The target was 4a-hydroxytetrahydrobiopterin dehydratase from Cellvibrionales.

Target sequence: MGEHELSFLQKQNCNSEYGGSECLSSKEMDNLLSKLKGWEIIIENNLCKLRCTFYCGNFSESMSLANEIAEISDDQNHHPSMMVEWGKVTVTWWTHELSGLHLNDFIMAAKCSLIATTSTRQ

Starting minibinder sequence: QPPITLTSPDEEVAEDERYVEVTVPAGEIDGVYRTRDNRGEPLEAMVIPADDDPDELLVFLFLNSTLAGQGPVRKVLDGDNVVARLVVRLRQ

The two are predicted to dock like this:
């Protein structure tokens, strides 16, 4: 169970200094993915991306969740693709500079999961 | 934030270099560990096993809550513990 690592990741800051960095390997991605719930690694446009769909009660709640995610994205200077629909938000992370996944993507996924959990407590 | 260069325990480390050792309890090594470099600066390390090599770990090193470096390192056993040795270099 990766609850300790999830809580730790939720609290970290992204680092956009990618000099010398490489994308995570498939095995590194699989290990980090195991610490998250509801996220999946997908291949889209030949890139590995990290995706989750969050469910809400209506369109306004979907927009509210998306806005909260936008706020942390601007704060950390790392941004996802989002699709907002009635009752759900689909969030997709990847690191453009590396054309793949970086620990930043997992940090942001952990933060998204925290936001979604606290938002649905209503 | 200063960049961190990671080295395996088998590599030579100069006497004036900063390094960090992470001691992992026997058994489950997957976790987050607080540690210090050889000069006393606190750091946190998230350690996961390397899937293809039972003698390697993947370490993500955090300085002031920000990822400062990552990389594979080779385990060194110290009794019942696992030790990963990381070299930390500050950018000037």
């Amino acid at each position: 169970m990766g609850e300790h690592e999830l809580s730790f990741l939720q609290k970290q800051n992204c680092n956009s200094e990618y000099g010398g960095s490489e994308c995570l390997s498939s095995k590194e991605m699989d290990n980090l993915l195991s610490k998250l719930k509801g996220w999946e690694i997908i291949i889209e446009n030949n890139l590995c991306k990290l995706r989750c769909t969050f469910y809400c009660g209506n369109f306004s709640e979907s927009m509210s969740l998306a806005n909260e995610i936008a706020e942390i994205s601007d704060d950390q200077n790392h941004h996802p693709s989002m699709m907002v629909e009635w009752g759900k938000v689909t969030v997709t992370w990847w690191t453009h500079e590396l054309s793949g996944l970086h620990l930043n993507d997992f940090i942001m996924a952990a933060k998204c999961s925290l936001i979604a959990t606290t938002s649905t407590r209503q | 934030q200063p960049p961190i260069t990671l080295t395996s325990p088998d590599e030579e480390v100069a006497e004036d270099e900063r390094y960090v050792e992470v001691t992992v309890p026997a058994g489950e090594i997957d976790g987050v560990y607080r540690t210090r470099d050889n000069r006393g600066e606190p750091l946190e390390a998230m350690v996961i096993p390397a899937d293809d090599d039972p003698d390697e770990l993947l370490v993500f090193l955090f300085l002031n809550s920000t990822l400062a470096g990552q990389g594979p390192v080779r385990k060194v056993l110290d009794g019942d513990n696992v030790v990963a040795r990381l070299v930390v270099r500050l950018r000037q």

Every structure and binding effect described here was predicted by computation, not measured.

Following Asp51Trp and Phe60Thr in the first trial, the complex with the target was predicted to be far less stable. The binder's Asp51, in a loop, had made no lasting contact, whereas Phe60 on strand 4 had rested against the target's Leu24, Leu32 and Leu103. The variant could not be placed reliably. A small, polar threonine probably covered those leucines poorly, although the tryptophan may have contributed. The starting sequence remained the working design.

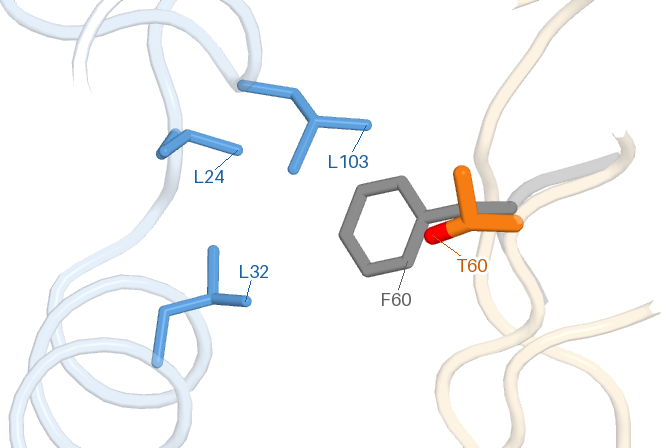
Phe60Thr is shown with the old side chain in gray, the new one in orange, and target residues Leu24, Leu32 and Leu103 in blue. Only one of the repeated predictions is pictured each time, with dashes for its possible hydrogen bonds; some don't hold up in repeat predictions, and the text doesn't count them.

In the second trial, the sequence containing Leu58Arg and Phe62Asn, both on strand 4, was predicted to bind the target more loosely. Arg58 kept leucine's contact with the target's Glu28, adding a salt bridge to it and hydrogen bonds to the target backbone at Ser21 and Cys23. Asn62 still touched the target's Phe8 and Gln12 but lost Leu103. The binder also shifted, breaking the salt bridge between its Asp52 and the target's Lys27. These losses apparently outweighed the new polar bonds, and neither mutation was kept.

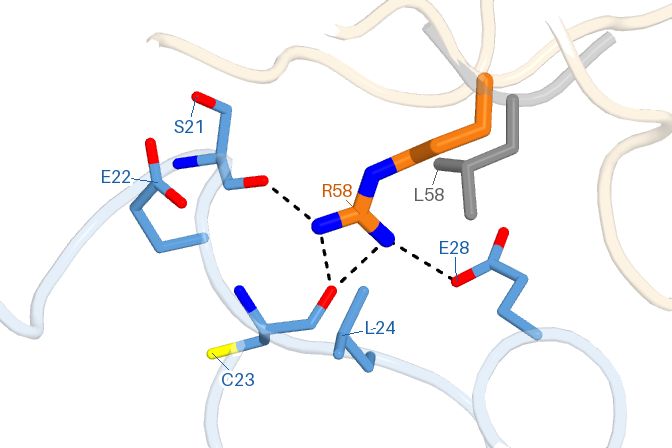
Leu58Arg is shown with target residues Ser21, Glu22, Cys23, Leu24 and Glu28.

The third trial introduced Val32Phe and Ile48Gln, and the modelled interaction with the target suffered greatly. The binder's Val32, on strand 2, had fitted against the target's His4, Glu5 and Phe8, while Ile48, on strand 3, had touched the target's Asn31. No dependable complex emerged. Crowding by the larger ring and the loss of a branched hydrophobic side chain were both plausible causes, and the pair was discarded.

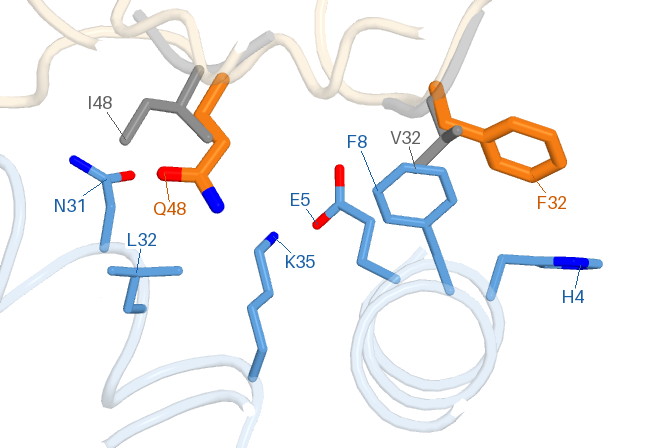
Val32Phe and Ile48Gln are shown with target residues His4, Glu5, Phe8, Asn31, Leu32 and Lys35.

The Asp30Ala and Leu58Ile variant of the fourth trial showed much poorer predicted binding. The binder's loop residue Asp30 had formed a salt bridge with the target's Lys35, despite lying near the like charge of the target's Glu5. Alanine removed both the attraction and the repulsion, and only grazed Glu5. Ile58 preserved the contact with the target's Glu28, making the missing salt bridge the likelier explanation. Both mutations were dropped.

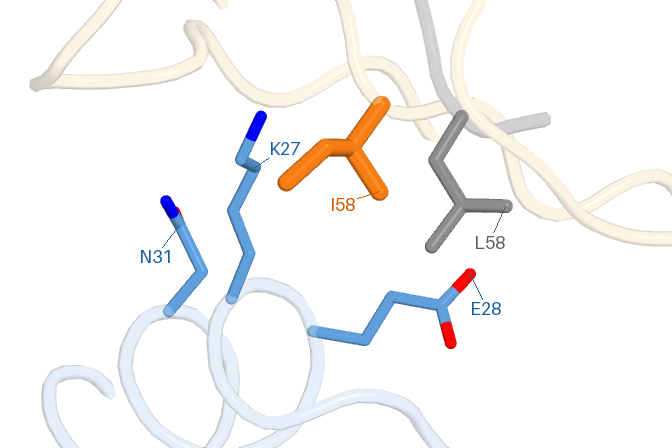
Leu58Ile is shown with target residues Lys27, Glu28 and Asn31.

In the fifth trial, the computed affinity conferred by Val32Met and Leu67His trailed that of the working design. Methionine kept valine's contact with the target's Phe8 but lost His4 and Glu5. On strand 5, His67 behaved much like leucine, touching the target's Leu103 and bonding through its backbone to the target's Asn15. A compact valine may have fitted better than a flexible methionine, though a polar histidine beside Leu103 could also have been costly. The working design stood.

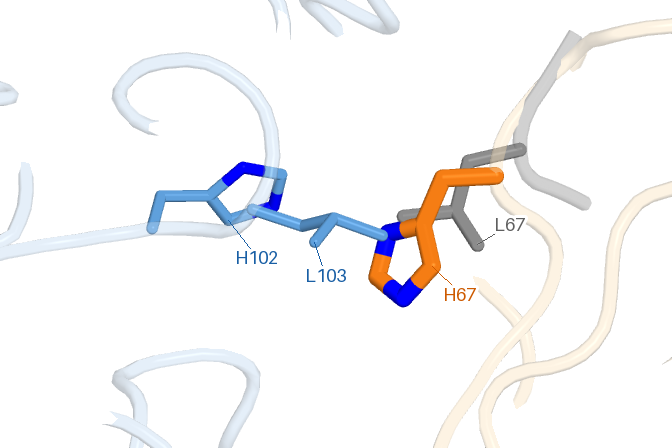
Leu67His is shown with target residues His102 and Leu103.

Following Phe62Leu and Gln70Val in the sixth trial, the modelled complex was far less stable. The binder's Phe62 had spanned the target's Phe8, Gln12 and Leu103, while Gln70 on strand 5 had only brushed the target's Leu24. The variant had no trustworthy placement and was set aside. Since leucine is also hydrophobic, the result suggested a need for the ring's size or shape, although the valine's effect could not be separated.

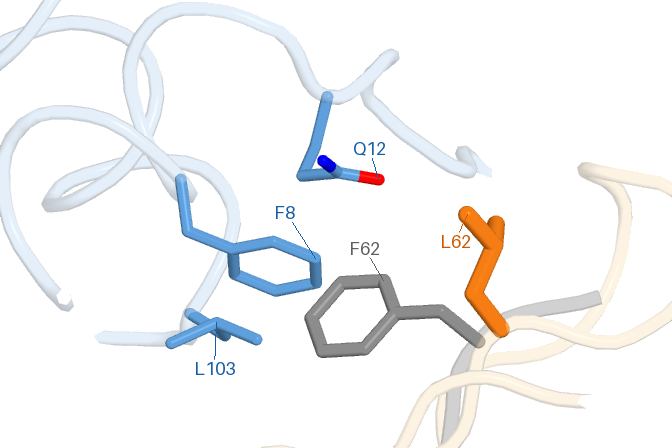
Phe62Leu is overlaid on the earlier design's pose beside target residues Phe8, Gln12 and Leu103.

The seventh trial's sequence, containing Asp51Glu and Phe62Arg, was predicted to bind much more loosely. Glu51 gained hydrogen bonds to the target's Asn31 and Ser34. Arg62 bonded to the target backbone at Asn13 but gave up the ring's packing, and the binder's Ser65 lost its own backbone pairing with Asn13. New hydrogen bonds again seemed a poor exchange for hydrophobic contact, and the pair was rejected.

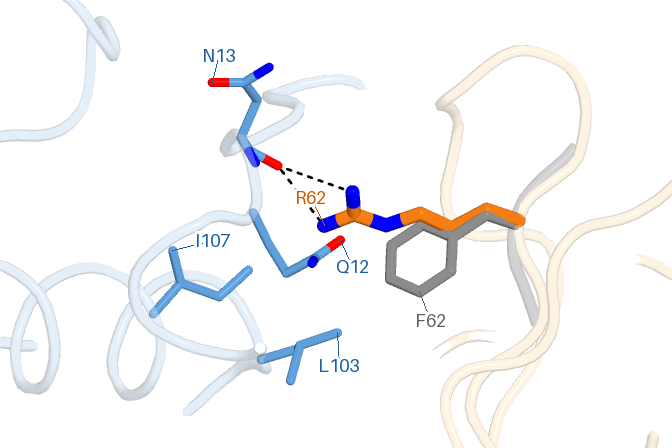
Phe62Arg is shown with target residues Gln12, Asn13, Leu103 and Ile107, with the old binder overlaid on the new pose.

The eighth trial combined Met46Glu and Gln70Ser, and the predicted interaction suffered severely. On the binder's strand 3, Met46 had lain against the target's Glu5, Phe8 and Leu9, whereas Gln70 had been peripheral. The variant's position was uncertain, but glutamate would have brought a negative charge beside both hydrophobic side chains and another glutamate, a probable mismatch. Neither mutation was carried forward.

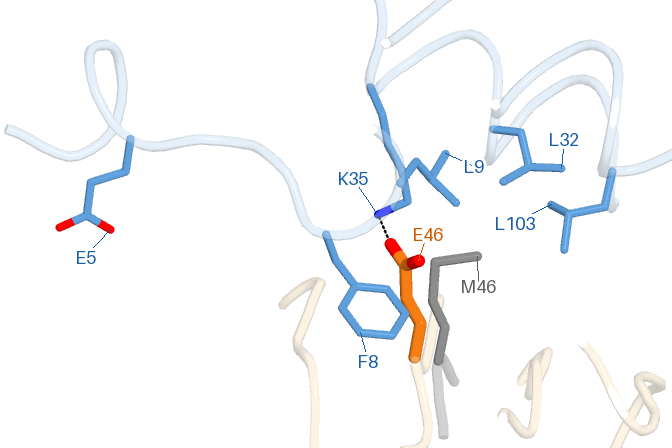
Met46Glu is shown with target residues Glu5, Phe8, Leu9, Leu32, Lys35 and Leu103.

In the ninth trial, the Gly31Ser and Phe62Tyr variant showed far poorer computed binding, with no reliable bound arrangement. The binder's Gly31, on strand 2, had made a backbone hydrogen bond to the target's Glu5, and adding a side chain might have disturbed that close approach. Tyrosine preserved the ring at position 62 but added a hydroxyl that may have fitted badly near the target's Phe8 and Leu103. The working design was unchanged.

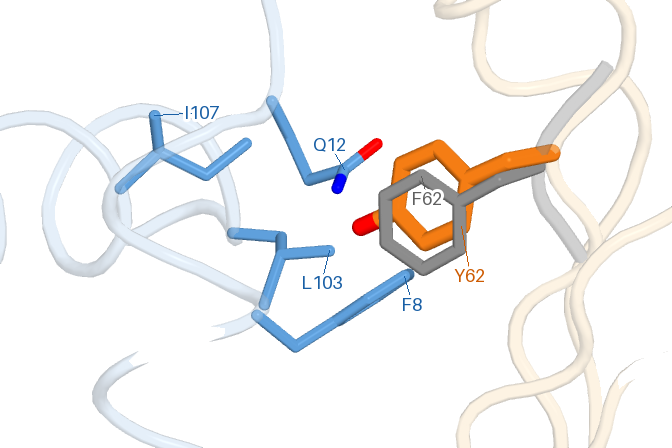
Phe62Tyr is overlaid on the earlier design's pose beside target residues Phe8, Gln12, Leu103 and Ile107.

The predicted affinity conferred by Glu44Phe and Leu58Met in the tenth trial fell far below that of the working design. The binder's Glu44, on strand 3, had touched the target's Phe8, and its Leu58 had leaned on the target's Glu28. Aromatic rings often pack well together, yet no credible complex was obtained with a new ring offered to Phe8. The old contacts did not explain so large a loss, and both mutations were discarded.

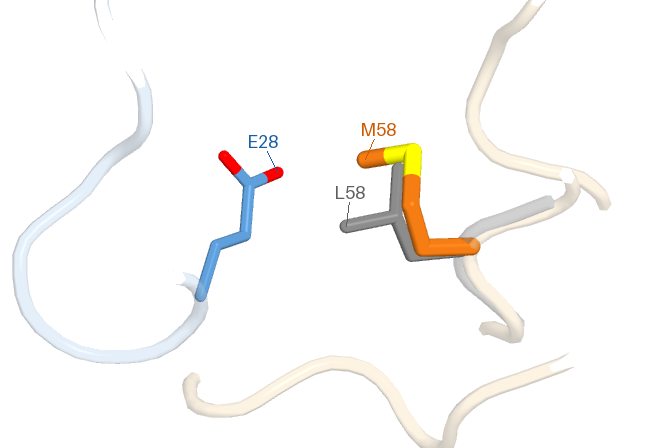
Leu58Met is overlaid on the earlier design's pose beside target residue Glu28.

Following Ile48Leu and Leu86Ile in the eleventh trial, the complex was predicted to be about equally stable. Leu48 retained the contact with the target's Asn31 and also reached the target's Leu32. Binder position 86, on strand 7, made no persistent contact with either side chain. These exchanges preserved size and hydrophobicity, which probably explained their tolerance, but they brought no clear gain and were not adopted.

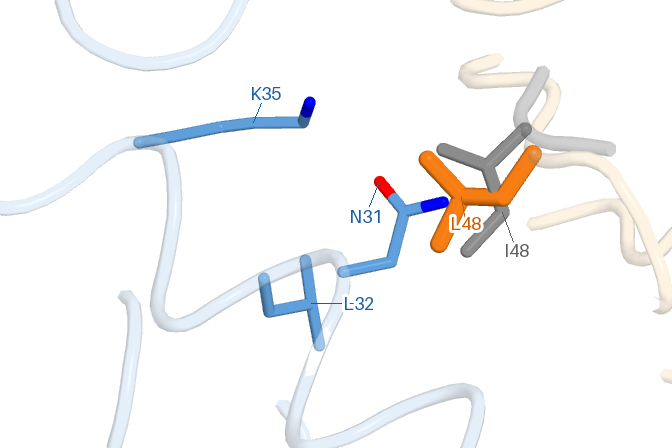
Ile48Leu is shown with target residues Asn31, Leu32 and Lys35.

In the twelfth trial, the sequence containing Asp30Asn and Phe60Tyr bound much more loosely in the prediction and could not be positioned with confidence. Asparagine resembled aspartate in shape but lacked the charge for a salt bridge with the target's Lys35. Tyrosine added a hydroxyl to the ring that had met the target's Leu24, Leu32 and Leu103. Either small chemical change could have been responsible, and neither was kept.

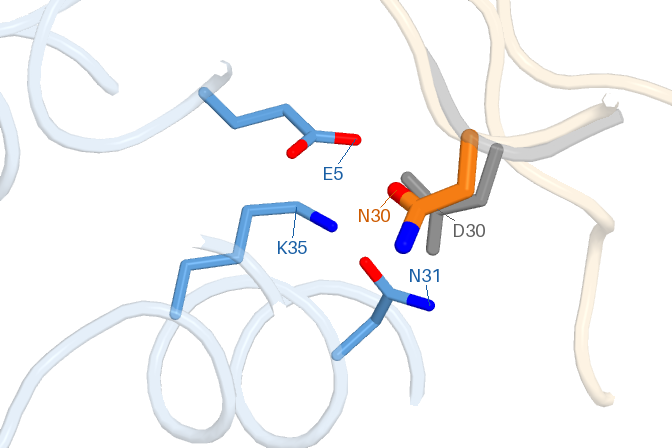
Asp30Asn is overlaid on the earlier design's pose beside target residues Glu5, Asn31 and Lys35.

The thirteenth trial placed Glu44Trp and Ile48Val on strand 3, and the computed interaction suffered greatly. Tryptophan added considerable bulk where glutamate had touched the target's Phe8, while valine shortened the side chain that had reached the target's Asn31. Without a dependable structure for the complex, crowding and lost packing remained only possible explanations. The pair was set aside.

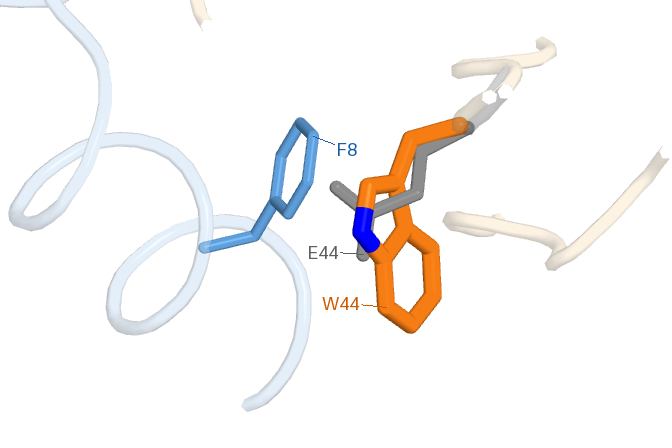
Glu44Trp is overlaid on the earlier design's pose beside target residue Phe8.

The Asp30Lys and Val32Tyr variant of the fourteenth trial showed much poorer predicted binding. Lysine reversed the charge that had paired with the target's Lys35, and tyrosine put a large ring where valine had met the target's His4, Glu5 and Phe8. Repulsion and crowding were reasonable inferences, but the variant's placement was too uncertain to confirm them. The starting sequence remained the working design.

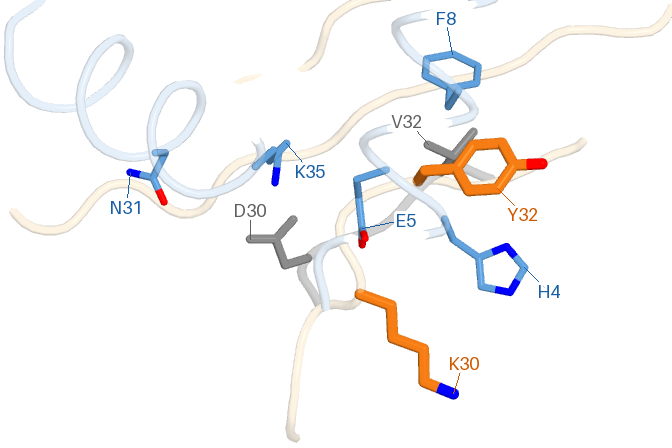
Asp30Lys and Val32Tyr are shown with target residues His4, Glu5, Phe8, Asn31 and Lys35.

In the fifteenth trial, the predicted affinity conferred by Thr23Ile and Leu43Trp exceeded that of the working design. Neither position, on strands 1 and 3 respectively, held a steady target contact before or after. Elsewhere, the binder's Asp30 gained a hydrogen bond to the target's Asn31, and its Met46 and Ile48 reached the target's Lys35 and Glu28, respectively. Its Asp52 and Thr66 ceased packing against the target's Lys27 and Asn15. The new side chains may have adjusted the binder's own sheet, but no direct contact explained the gain. Both entered the working design.

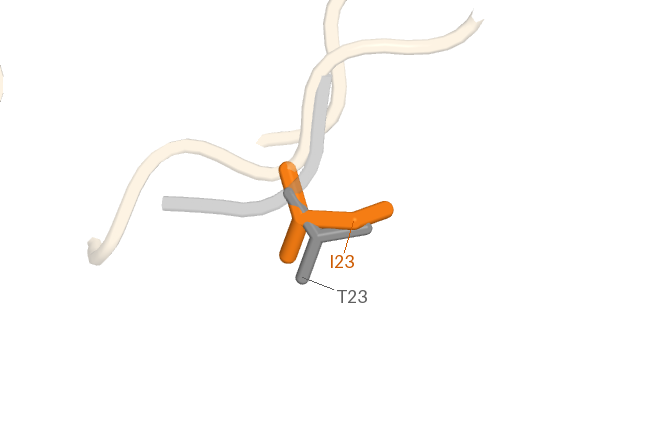
Thr23Ile is shown with no target residue near enough to be drawn.

Following Met46Val and Ile48Asn in the sixteenth trial, the modelled complex was far less stable than that of the new working design. Val46 touched the target's Glu5 and Phe8 but lost methionine's reach to Leu9 and Lys35. Asn48 stayed against the target's Asn31 and bonded to its Glu5, but lost its Glu28 and Leu32. The binder shifted, shedding hydrogen bonds to the target's Asn31 and Ser25. Reduced hydrophobic packing along strand 3 was the probable cause, and both mutations were rejected.

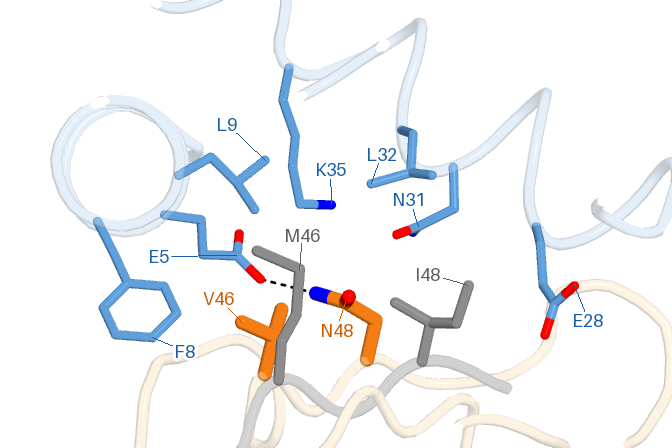
Met46Val and Ile48Asn are shown with target residues Glu5, Phe8, Leu9, Glu28, Asn31, Leu32 and Lys35.

In the seventeenth trial, the sequence containing Asp51Gly and Pro72Arg was predicted to bind more tightly. In the working design, Asp51 had come to touch the target's Ser25, Lys27 and Glu28; glycine retained only the backbone hydrogen bond to Glu28. On strand 5, where proline had made no lasting contact, Arg72 formed salt bridges with the target's Glu22 and Glu28 and bonded to its backbone at Cys23. The binder's Gln70 lost a hydrogen bond to the target's His102. Adding a positive charge and removing a negative one plausibly suited this acidic patch, though their contributions were not separated. Both were carried forward.

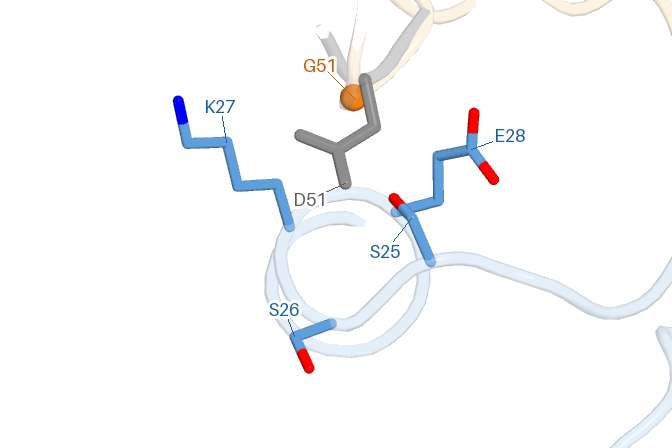
Asp51Gly is shown with target residues Ser25, Ser26, Lys27 and Glu28.

The eighteenth trial introduced Phe62Asn and Arg72Tyr, and the predicted interaction suffered severely. Asn62 touched the target's Phe8 and Lys11 but lost Gln12 and Leu103. Tyr72 packed against and hydrogen-bonded to the target's Glu28, but could not replace arginine's salt bridges. The binder shifted, and its Ser65 and Thr66 lost their hydrogen bonds to the target's Asn13. Losses of both hydrophobic and charge complementarity probably contributed, and neither mutation was kept.

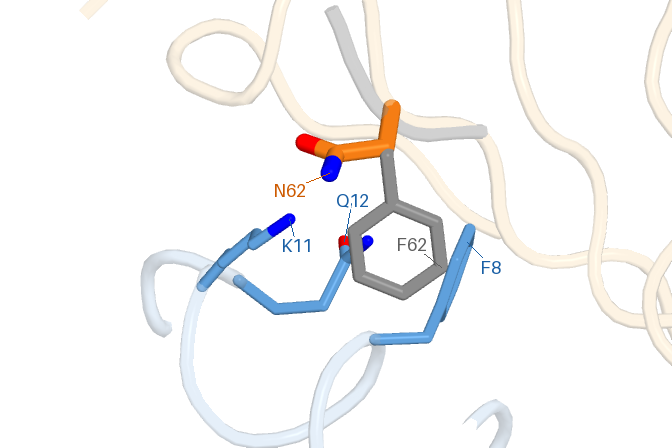
Phe62Asn is shown with target residues Phe8, Lys11 and Gln12, with the old binder overlaid on the new pose.

The best design overall carried Thr23Ile, Leu43Trp, Asp51Gly and Pro72Arg. It was predicted to bind far better than the starting design, through a confidently modelled interface.

Final sequence: QPPITLTSPDEEVAEDERYVEVIVPAGEIDGVYRTRDNRGEPWEAMVIPAGDDPDELLVFLFLNSTLAGQGRVRKVLDGDNVVARLVVRLRQ

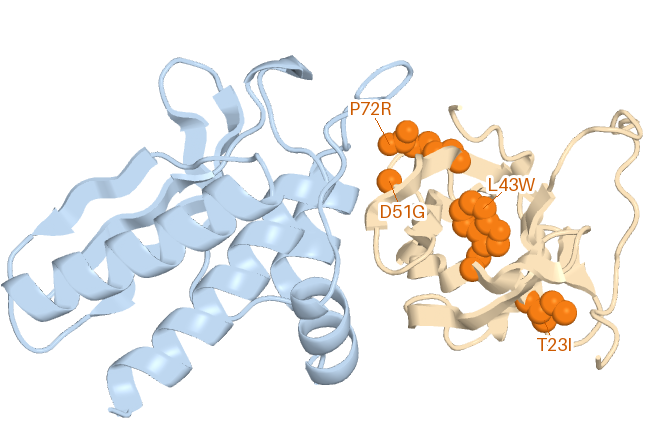
The whole final complex is shown with the target in pale blue, the binder in pale orange, and side chains that differ from the start as orange spheres.

The predictions favored a hydrophobic center on the binder: Phe60 against the target's Leu24, Leu32 and Leu103, Phe62 against its Phe8, Gln12 and Leu103, and a long Met46 reaching its Phe8 and Leu9. Beside these, they favored a compact valine at binder position 32 and isoleucine or leucine at 48. Around that center, they favored complementary charges, with Asp30 facing the target's Lys35 and Arg72, accompanied by Gly51, facing its Glu22 and Glu28. Backbone hydrogen bonds joined the binder's Gly31 to the target's Glu5, and its Ser65 and Leu67 to the target's Asn13. Ile23 and Trp43 were favored as a pair, apparently indirectly.

The changes to avoid, according to the predictions, were smaller or more polar residues in the hydrophobic center, hydroxyls on its phenylalanines, bulky rings at binder positions 32 and 44, and loss of the charges at 30 and 72. Because every trial changed two residues, each preference for a single position remained an inference.